Recognition of a phage tail fiber assembly protein by a minibinder

The target is the tail fiber assembly protein of Emdodecavirus.

Target sequence: MIIYNYHPETKILIGADEADESPLEPGVYLIPAHATTIEPPEPLDGKYIVFLGNEWGYAEVPQTPPAPPVYVPPLPGEVTSVSARQFKLQLYYTGILEIVNGWAQTQPVPVQLAYEYSSTFVKNDPMMRQGFTDLGFTEEQMDDFFNAAALL

Starting binder sequence: SLSPAERRRLLSQLRQQLELYGNQIRRADEKEEAGASAEERARLAEKRRNAREARRETRRKIAELQ

Co-folded model of the target and the binder:
């Protein structure tokens, strides 16, 4: 079944997806949050397609400048890095160690070497942040991951 | 068979994995919308397909535990 995802904050149409069938109720489909079965309208030049709650509409292209990418210094007491042991154990305890091992094998060699041979895993390192983003972590989930790992 | 506590913990892990795969799919769509090159679009399409397959498998595992 075709569903149409929209961004949780801006409501802008992201794209089409396939809804999964309920394992408990054949013929019933599971609709995720921030998705609709309502077909969006045709695109218009210079406009975004936005979901308005029970129908689609159009909005102007945003004119705000992009936020600059900046290193955010950690707050006092904030976890900034963990050992390789802590990192791999946390992957294991959250149930994603094999997922991340498989993901690493698909990465460029520098990322593979960093994953395999680093003794310390630094939260705010750009390669680290890109990896967590690729794996689907939010900032909050990444912070929670490192905070939990630091206790191991 | 799993204890009730072990089952709850596994379900929690699988639900977290669902969220990760959903984010991967949405981020691939967002990067394509932002003007990805032809080479990048091919890579994003493969990532999206793999994430959809993993999400489907994860949903199946959750259903088996409920």
């Amino acid at each position: 079944m075709i569903i149409y995802n929209y961004h949780p904050e801006t409501k802008i149409l992201i794209g089409a997806d396939e809804a999964d069938e309920s394992p408990l109720e054949p013929g019933v489909y599971l609709i995720p949050a921030h998705a609709t079965t309502i077909e969006p309208p045709e695109p218009l030049d210079g406009k975004y397609i936005v979901f308005l709650g029970n129908e689609w509409g159009y909005a102007e292209v945003p004119q705000t400048p992009p936020a600059p990418p900046v290193y955010v210094p950690p707050l006092p007491g904030e976890v900034t890095s963990v050992s390789a042991r802590q990192f791999k154990l946390q992957l294991y305890y959250t149930g994603i160690l094999e997922i991340v091992n498989g993901w690493a094998q698909t990465q460029p060699v520098p990322v593979q070497l960093a994953y395999e041979y680093s003794s310390t895993f630094v939260k705010n390192d750009p390669m680290m942040r890109q990896g967590f983003t690729d794996l689907g972590f939010t900032e909050e989930q990444m912070d929670d991951f490192f905070n939990a790992a630091a206790l191991l | 068979s799993l204890s009730p506590a072990e089952r709850r913990r596994l379900l929690s892990q699988l639900r977290q994995q669902l969220e990760l795969y959903g984010n991967q799919i949405r981020r691939a769509d967002e990067k394509e919308e932002a003007g990805a090159s032809a080479e990048e679009r091919a890579r994003l399409a493969e990532k999206r397909r793999n994430a959809r397959e993993a999400r489907r498998e994860t949903r199946r595992k959750i259903a088996e535990l409920q």

Nothing here is measured in the laboratory; all structures and effects on binding are computed predictions.

Step 1. Swapping the binder's Glu33 to Gly leaves the ranking about level, so the starting design remains the incumbent, the best so far. Neither residue keeps a contact with the target from this spot in the first helix, although the binder's placement changes.

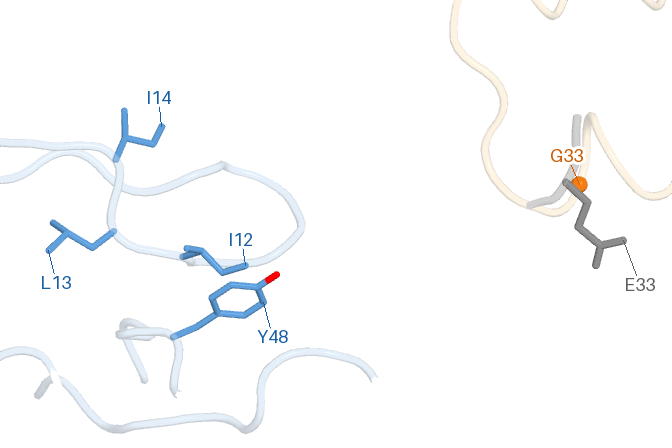
Glu33 to Gly, with the old residue in gray, the new one in orange and target Ile12, Leu13, Ile14 and Tyr48 in blue. In every panel, a dashed line is a polar contact in that particular model; the text follows the consensus of the predictions, so the two can differ.

Step 2. Asn23 to Phe, in the binder's first helix, ranks far worse than the incumbent. Asn23 lies against target Gly136 and hydrogen bonds to its backbone. With Phe, no reliable binding arrangement is predicted, perhaps because the bulky ring cannot supply that bond.

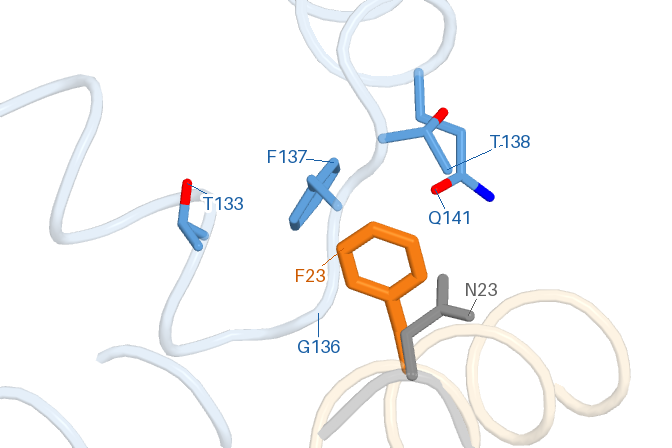
Asn23 to Phe, overlaid on the earlier pose, with target Thr133, Gly136, Phe137, Thr138 and Gln141.

Step 3. Changing the binder's Asn23 to Ser gives a design far inferior by the score. The binder again cannot be placed with confidence. Serine is polar but shorter, so the two swaps together suggest that meeting the backbone of target Gly136 takes both the reach and the chemistry of the asparagine amide.

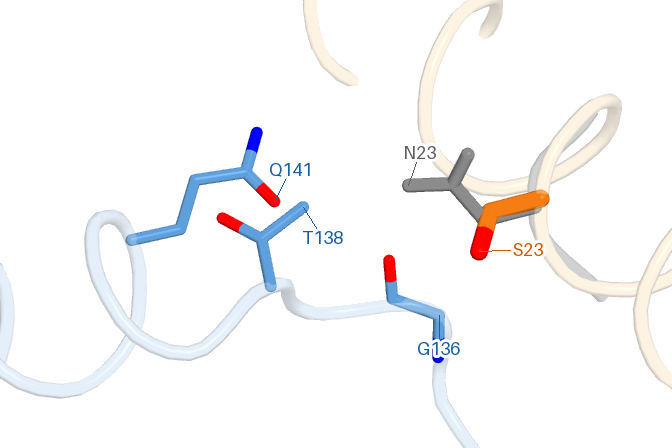
Asn23 to Ser, overlaid on the earlier pose, with target Gly136, Thr138 and Gln141.

Step 4. With Leu20 to Trp, midway along the first helix, the binder ranks much worse. Leucine rests against target Gly136 and Phe137, whereas the variant has no dependable pose. The indole may be too large for the space.

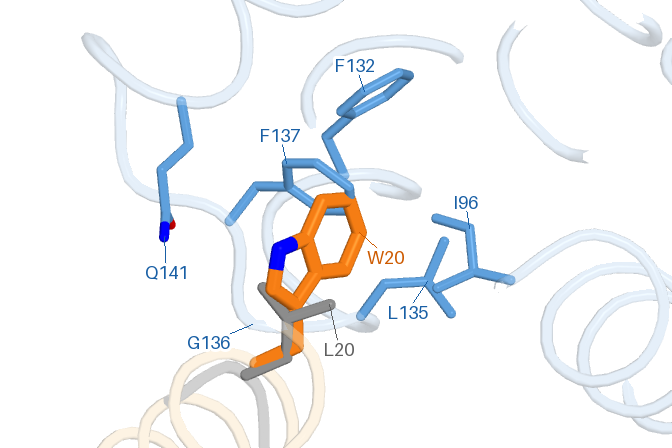
Leu20 to Trp, overlaid on the earlier pose, near target Ile96, Gly136 and Phe137.

Step 5. Gln13 to Met, earlier in the same binder helix, is greatly inferior by the score. Glutamine hydrogen bonds to the backbone of target Tyr93 and touches Thr94. Methionine is similar in size but cannot donate a side-chain hydrogen bond, which may be why the modelled complex becomes uncertain.

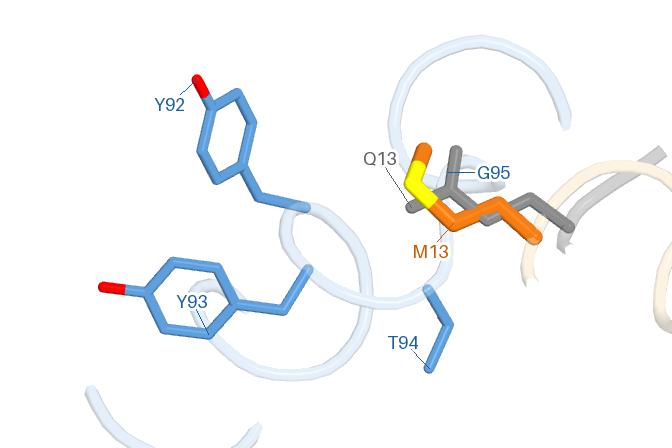
Gln13 to Met beside target Tyr92, Tyr93, Thr94 and Gly95.

Step 6. The swap of Glu30 to Val in the binder's first helix ranks worse. Neither side chain holds on to the target, but the pose moves and binder Leu20 loses touch with target Gly136. The cost is probably indirect, and valine's low helix propensity may contribute.

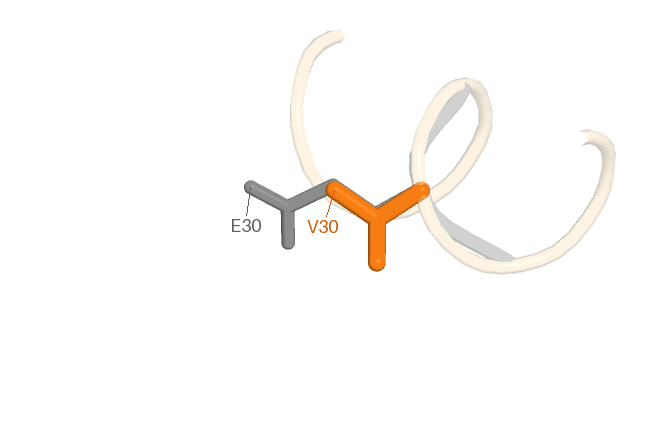
Glu30 to Val, with the old binder overlaid on the new pose and no target residue in range.

Step 7. Arg27 to Leu, also in the binder's first helix, is inferior by the score. Arginine hydrogen bonds to the backbones of target Thr133 and Phe137 while lying along Thr133 and Gly136. In an altered pose, leucine retains only the packing against Thr133, apparently too little to replace what is lost.

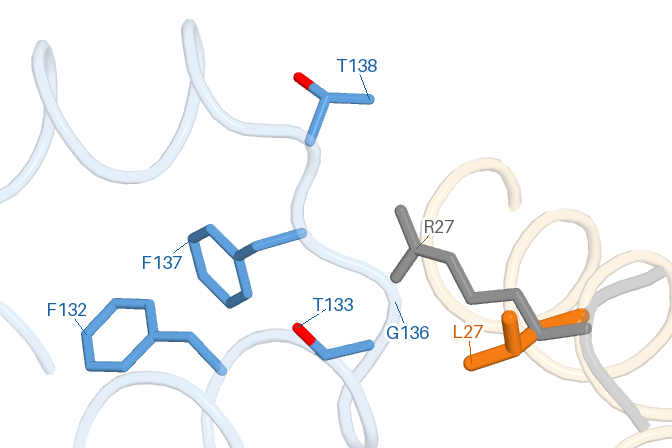
Arg27 to Leu near target Thr133, Gly136 and Phe137.

Step 8. Changing the neighboring binder residue, Arg26 to Lys, makes no real difference to the ranking, and the incumbent stays. The pose moves, but the positive charge is conserved and neither residue steadily engages the target.

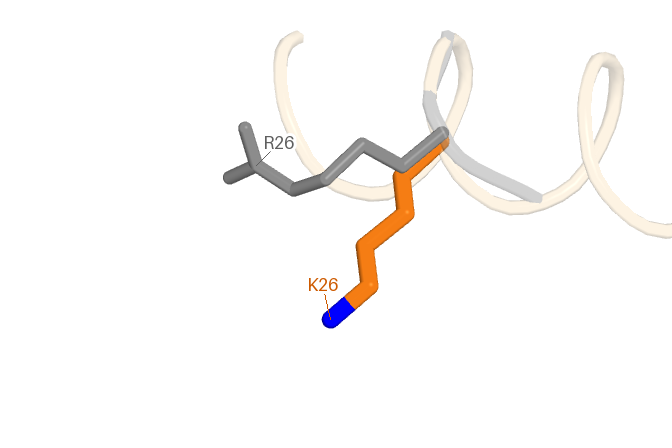
Arg26 to Lys, with the old binder overlaid on the new pose and no target residue nearby.

Step 9. With Arg27 to Phe, the binder ranks better and becomes the incumbent. The ring gives up arginine's hydrogen bonds but covers target Thr133, Gly136 and Phe137. As the binder resettles, its Asn23 gains a hydrogen bond to target Gln141, and its Leu20 leaves target Gly136. A broad aromatic face seems to repay the lost bonds where the smaller leucine does not.

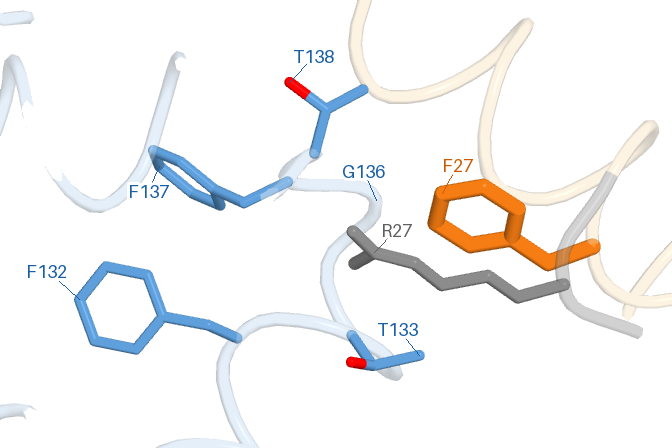
Arg27 to Phe near target Thr133, Gly136 and Phe137.

Step 10. Gln16 to Met, in the binder's first helix, is superior by the score and joins Phe27 in the incumbent. Glutamine only grazes target Thr94, while methionine settles against both Thr94 and Phe137. The pose adjusts, bringing binder Leu20 against target Ile96. A flexible, nonpolar side chain likely suits this largely hydrophobic patch better than an amide does.

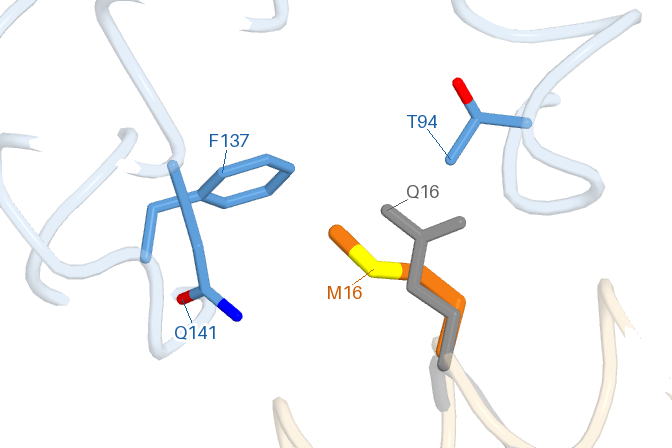
Gln16 to Met, with the old binder overlaid on the new pose, beside target Thr94, Phe137 and Gln141.

Step 11. In the binder's second helix, Ala38 to Glu roughly ties with the incumbent and is not kept. The position has no lasting contact with the target before or after, so the added charge appears to find no partner there.

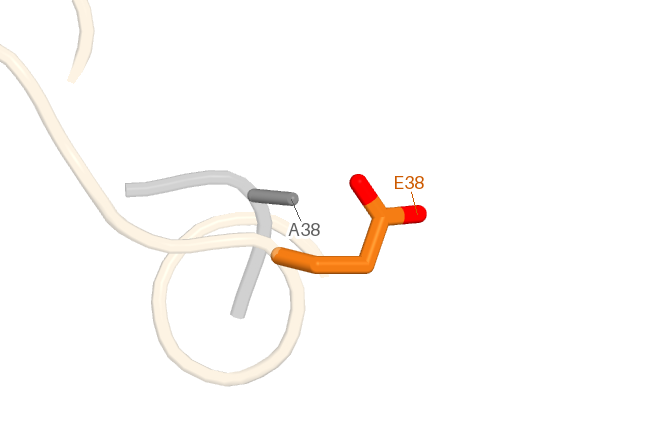
Ala38 to Glu, with no target residue close enough to draw.

Step 12. One turn further along the binder, Ala42 to Glu leaves the ranking essentially unchanged and is set aside. Both side chains stay out of the interface.

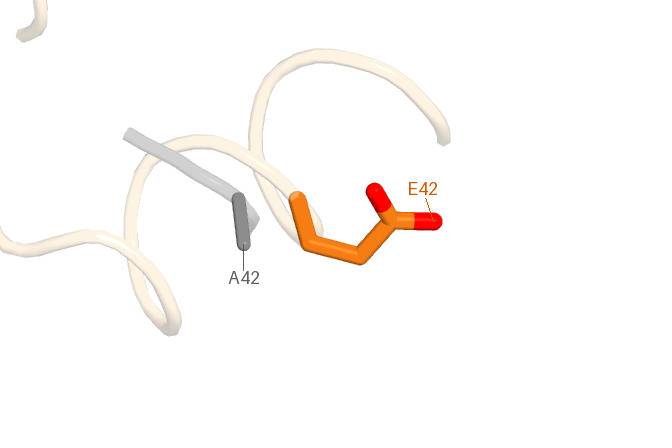
Ala42 to Glu, with no target residue in range.

Step 13. Glu46 to Val, in the same binder helix, ranks about even, and the incumbent stands. The pose changes, but neither the acid nor its nonpolar replacement makes a persistent target contact.

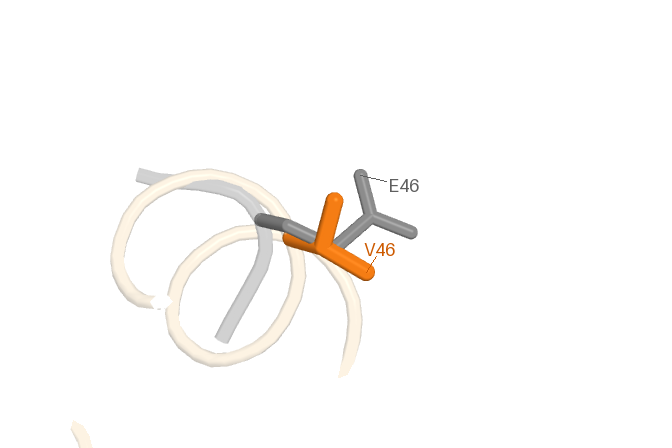
Glu46 to Val, with no target residue nearby.

Step 14. Swapping the binder's Met16 to Pro makes the design far inferior by the score. Packing against target Thr94 and Phe137 disappears, and the displaced binder gains a contact between its Gln17 and target Ile96 that does not make up for it. Proline is short and lacks a backbone NH, so it probably disturbs the helix as well as vacating the patch.

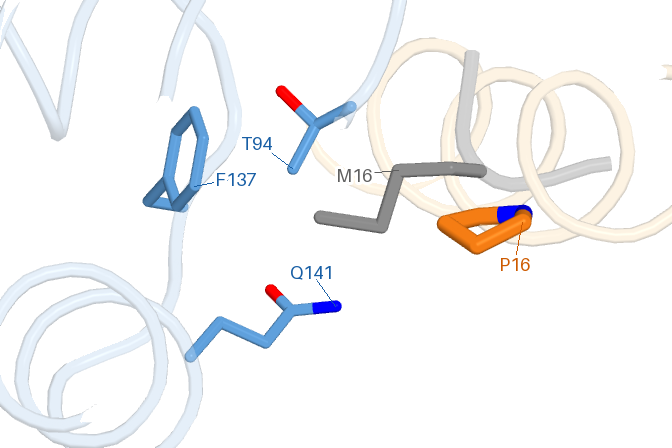
Met16 to Pro beside target Thr94, Phe137 and Gln141.

Step 15. Thr58 to Ile, late in the binder's second helix, is on a par with the incumbent and is not carried forward. Neither residue engages the target consistently. The changed pose lets binder Lys47 hydrogen bond to the backbone of target Asp134, with no evident benefit.

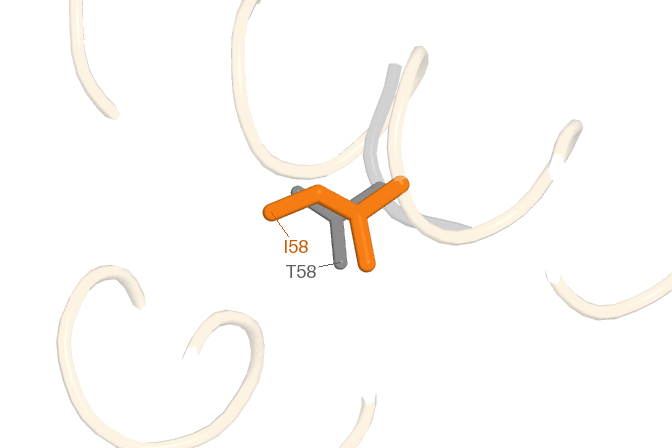
Thr58 to Ile, with no target residue close enough to draw.

Step 16. The binder ranks worse after the swap of Lys47 to Ser. In the incumbent, this lysine reaches from the second helix to form a salt bridge with target Asp134. Serine, short and uncharged, maintains no contact, and the pose moves. The missing charge pair is the likely cause.

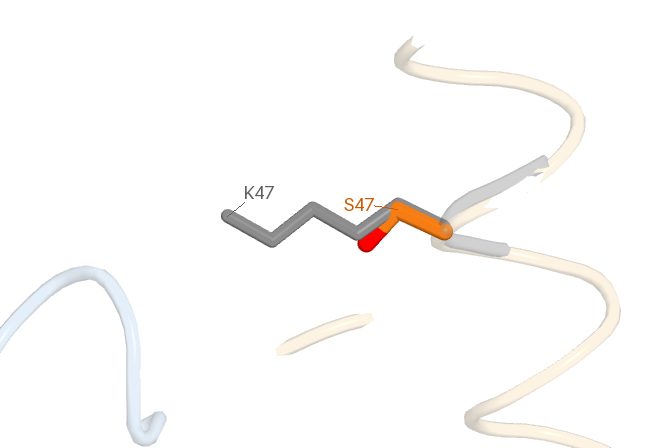
Lys47 to Ser, with the old binder overlaid on the new pose and no target residue in range.

Step 17. Gln13 to Tyr in the binder ranks far worse. Tyrosine preserves a hydrogen bond to the backbone of target Tyr93 and the incumbent's packing against Thr94 and Gly95, and it also reaches target Pro65. These contacts alone do not explain the drop. The binder does move, however, parting its Leu20 from target Ile96, so making room for the ring may spoil the fit elsewhere.

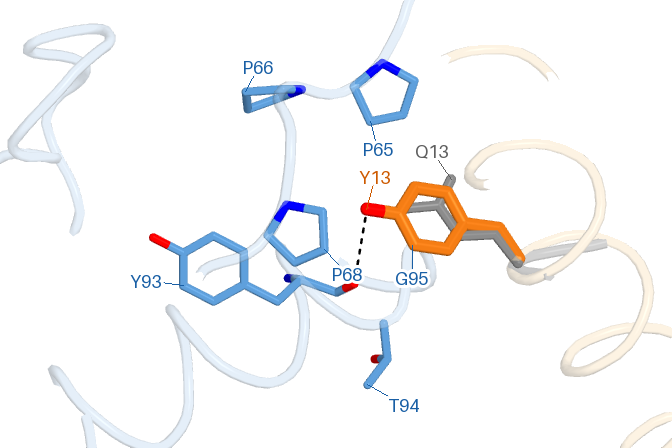
Gln13 to Tyr, with the old binder overlaid on the new pose, near target Pro65, Tyr93, Thr94 and Gly95.

Step 18. Returning the binder's Phe27 to Arg, now with Met16 present, is inferior by the score. Arginine recovers its hydrogen bonds to the backbones of target Thr133 and Phe137, but lacks the packing against Phe137 and Thr138 that the ring has in the incumbent. The pose alters, and binder Asn23 loses its bond to target Gln141. This agrees with step 9.

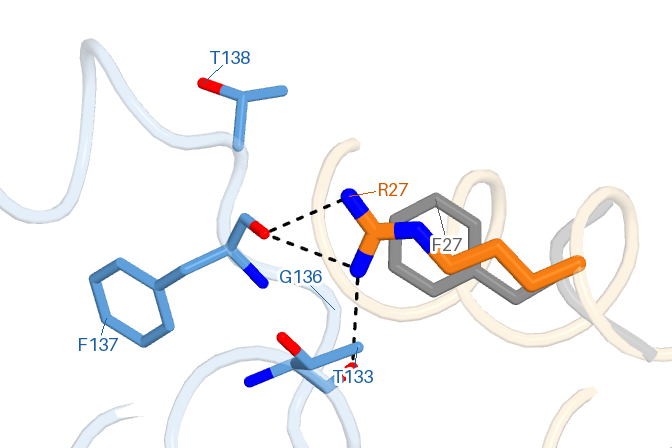
Phe27 to Arg, with the old binder overlaid on the new pose, near target Thr133, Gly136, Phe137 and Thr138.

The best design overall is the incumbent from step 10, carrying Gln16 to Met and Arg27 to Phe. It ranks far better than the starting design, and its interface is predicted with confidence.

Final binder sequence: SLSPAERRRLLSQLRMQLELYGNQIRFADEKEEAGASAEERARLAEKRRNAREARRETRRKIAELQ

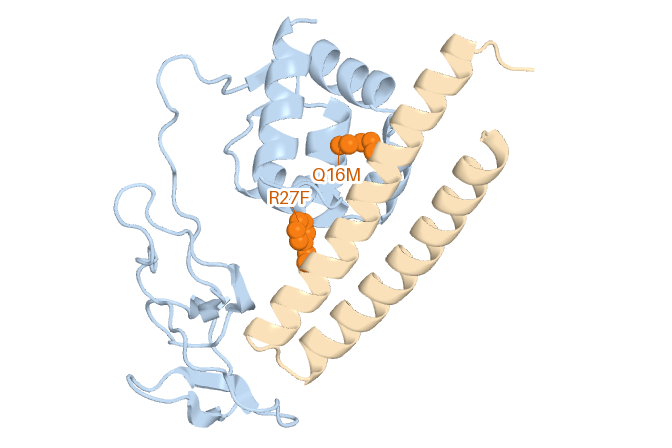
The final complex, with the target in pale blue, the binder in pale orange and the side chains from Gln16 to Met and Arg27 to Phe as orange spheres.

The predictions favor a binder that lays one helix across two stretches of the target, Tyr93 to Ile99 and Thr133 to Gln141. Its nonpolar contacts come chiefly from a flexible Met16 against target Thr94 and Phe137, a medium-sized Leu20 against target Ile96, Gly136 and Phe137, and an aromatic Phe27 over target Thr133 and the loop from Gly136 to Thr138.

Around these, the models favor amides that reach the target's backbone: binder Gln13 to target Tyr93, and binder Asn23 to target Gly136, with a further bond to Gln141. From the second helix, a positively charged Lys47 pairs with target Asp134. Binder Gln17 and Gln24 bond to the backbones of target Gly95 and Leu135, respectively, and binder Glu19 to target Gln141, though no swap tests their importance.

In the binder, the predictions argue against Met or Tyr at 13, Pro at 16, Trp at 20, Phe or Ser at 23, Leu or Arg in place of Phe at 27, and Ser at 47. Swaps outside the interface are mostly neutral, but Val at 30 shows that even a residue without steady target contact can weaken predicted binding.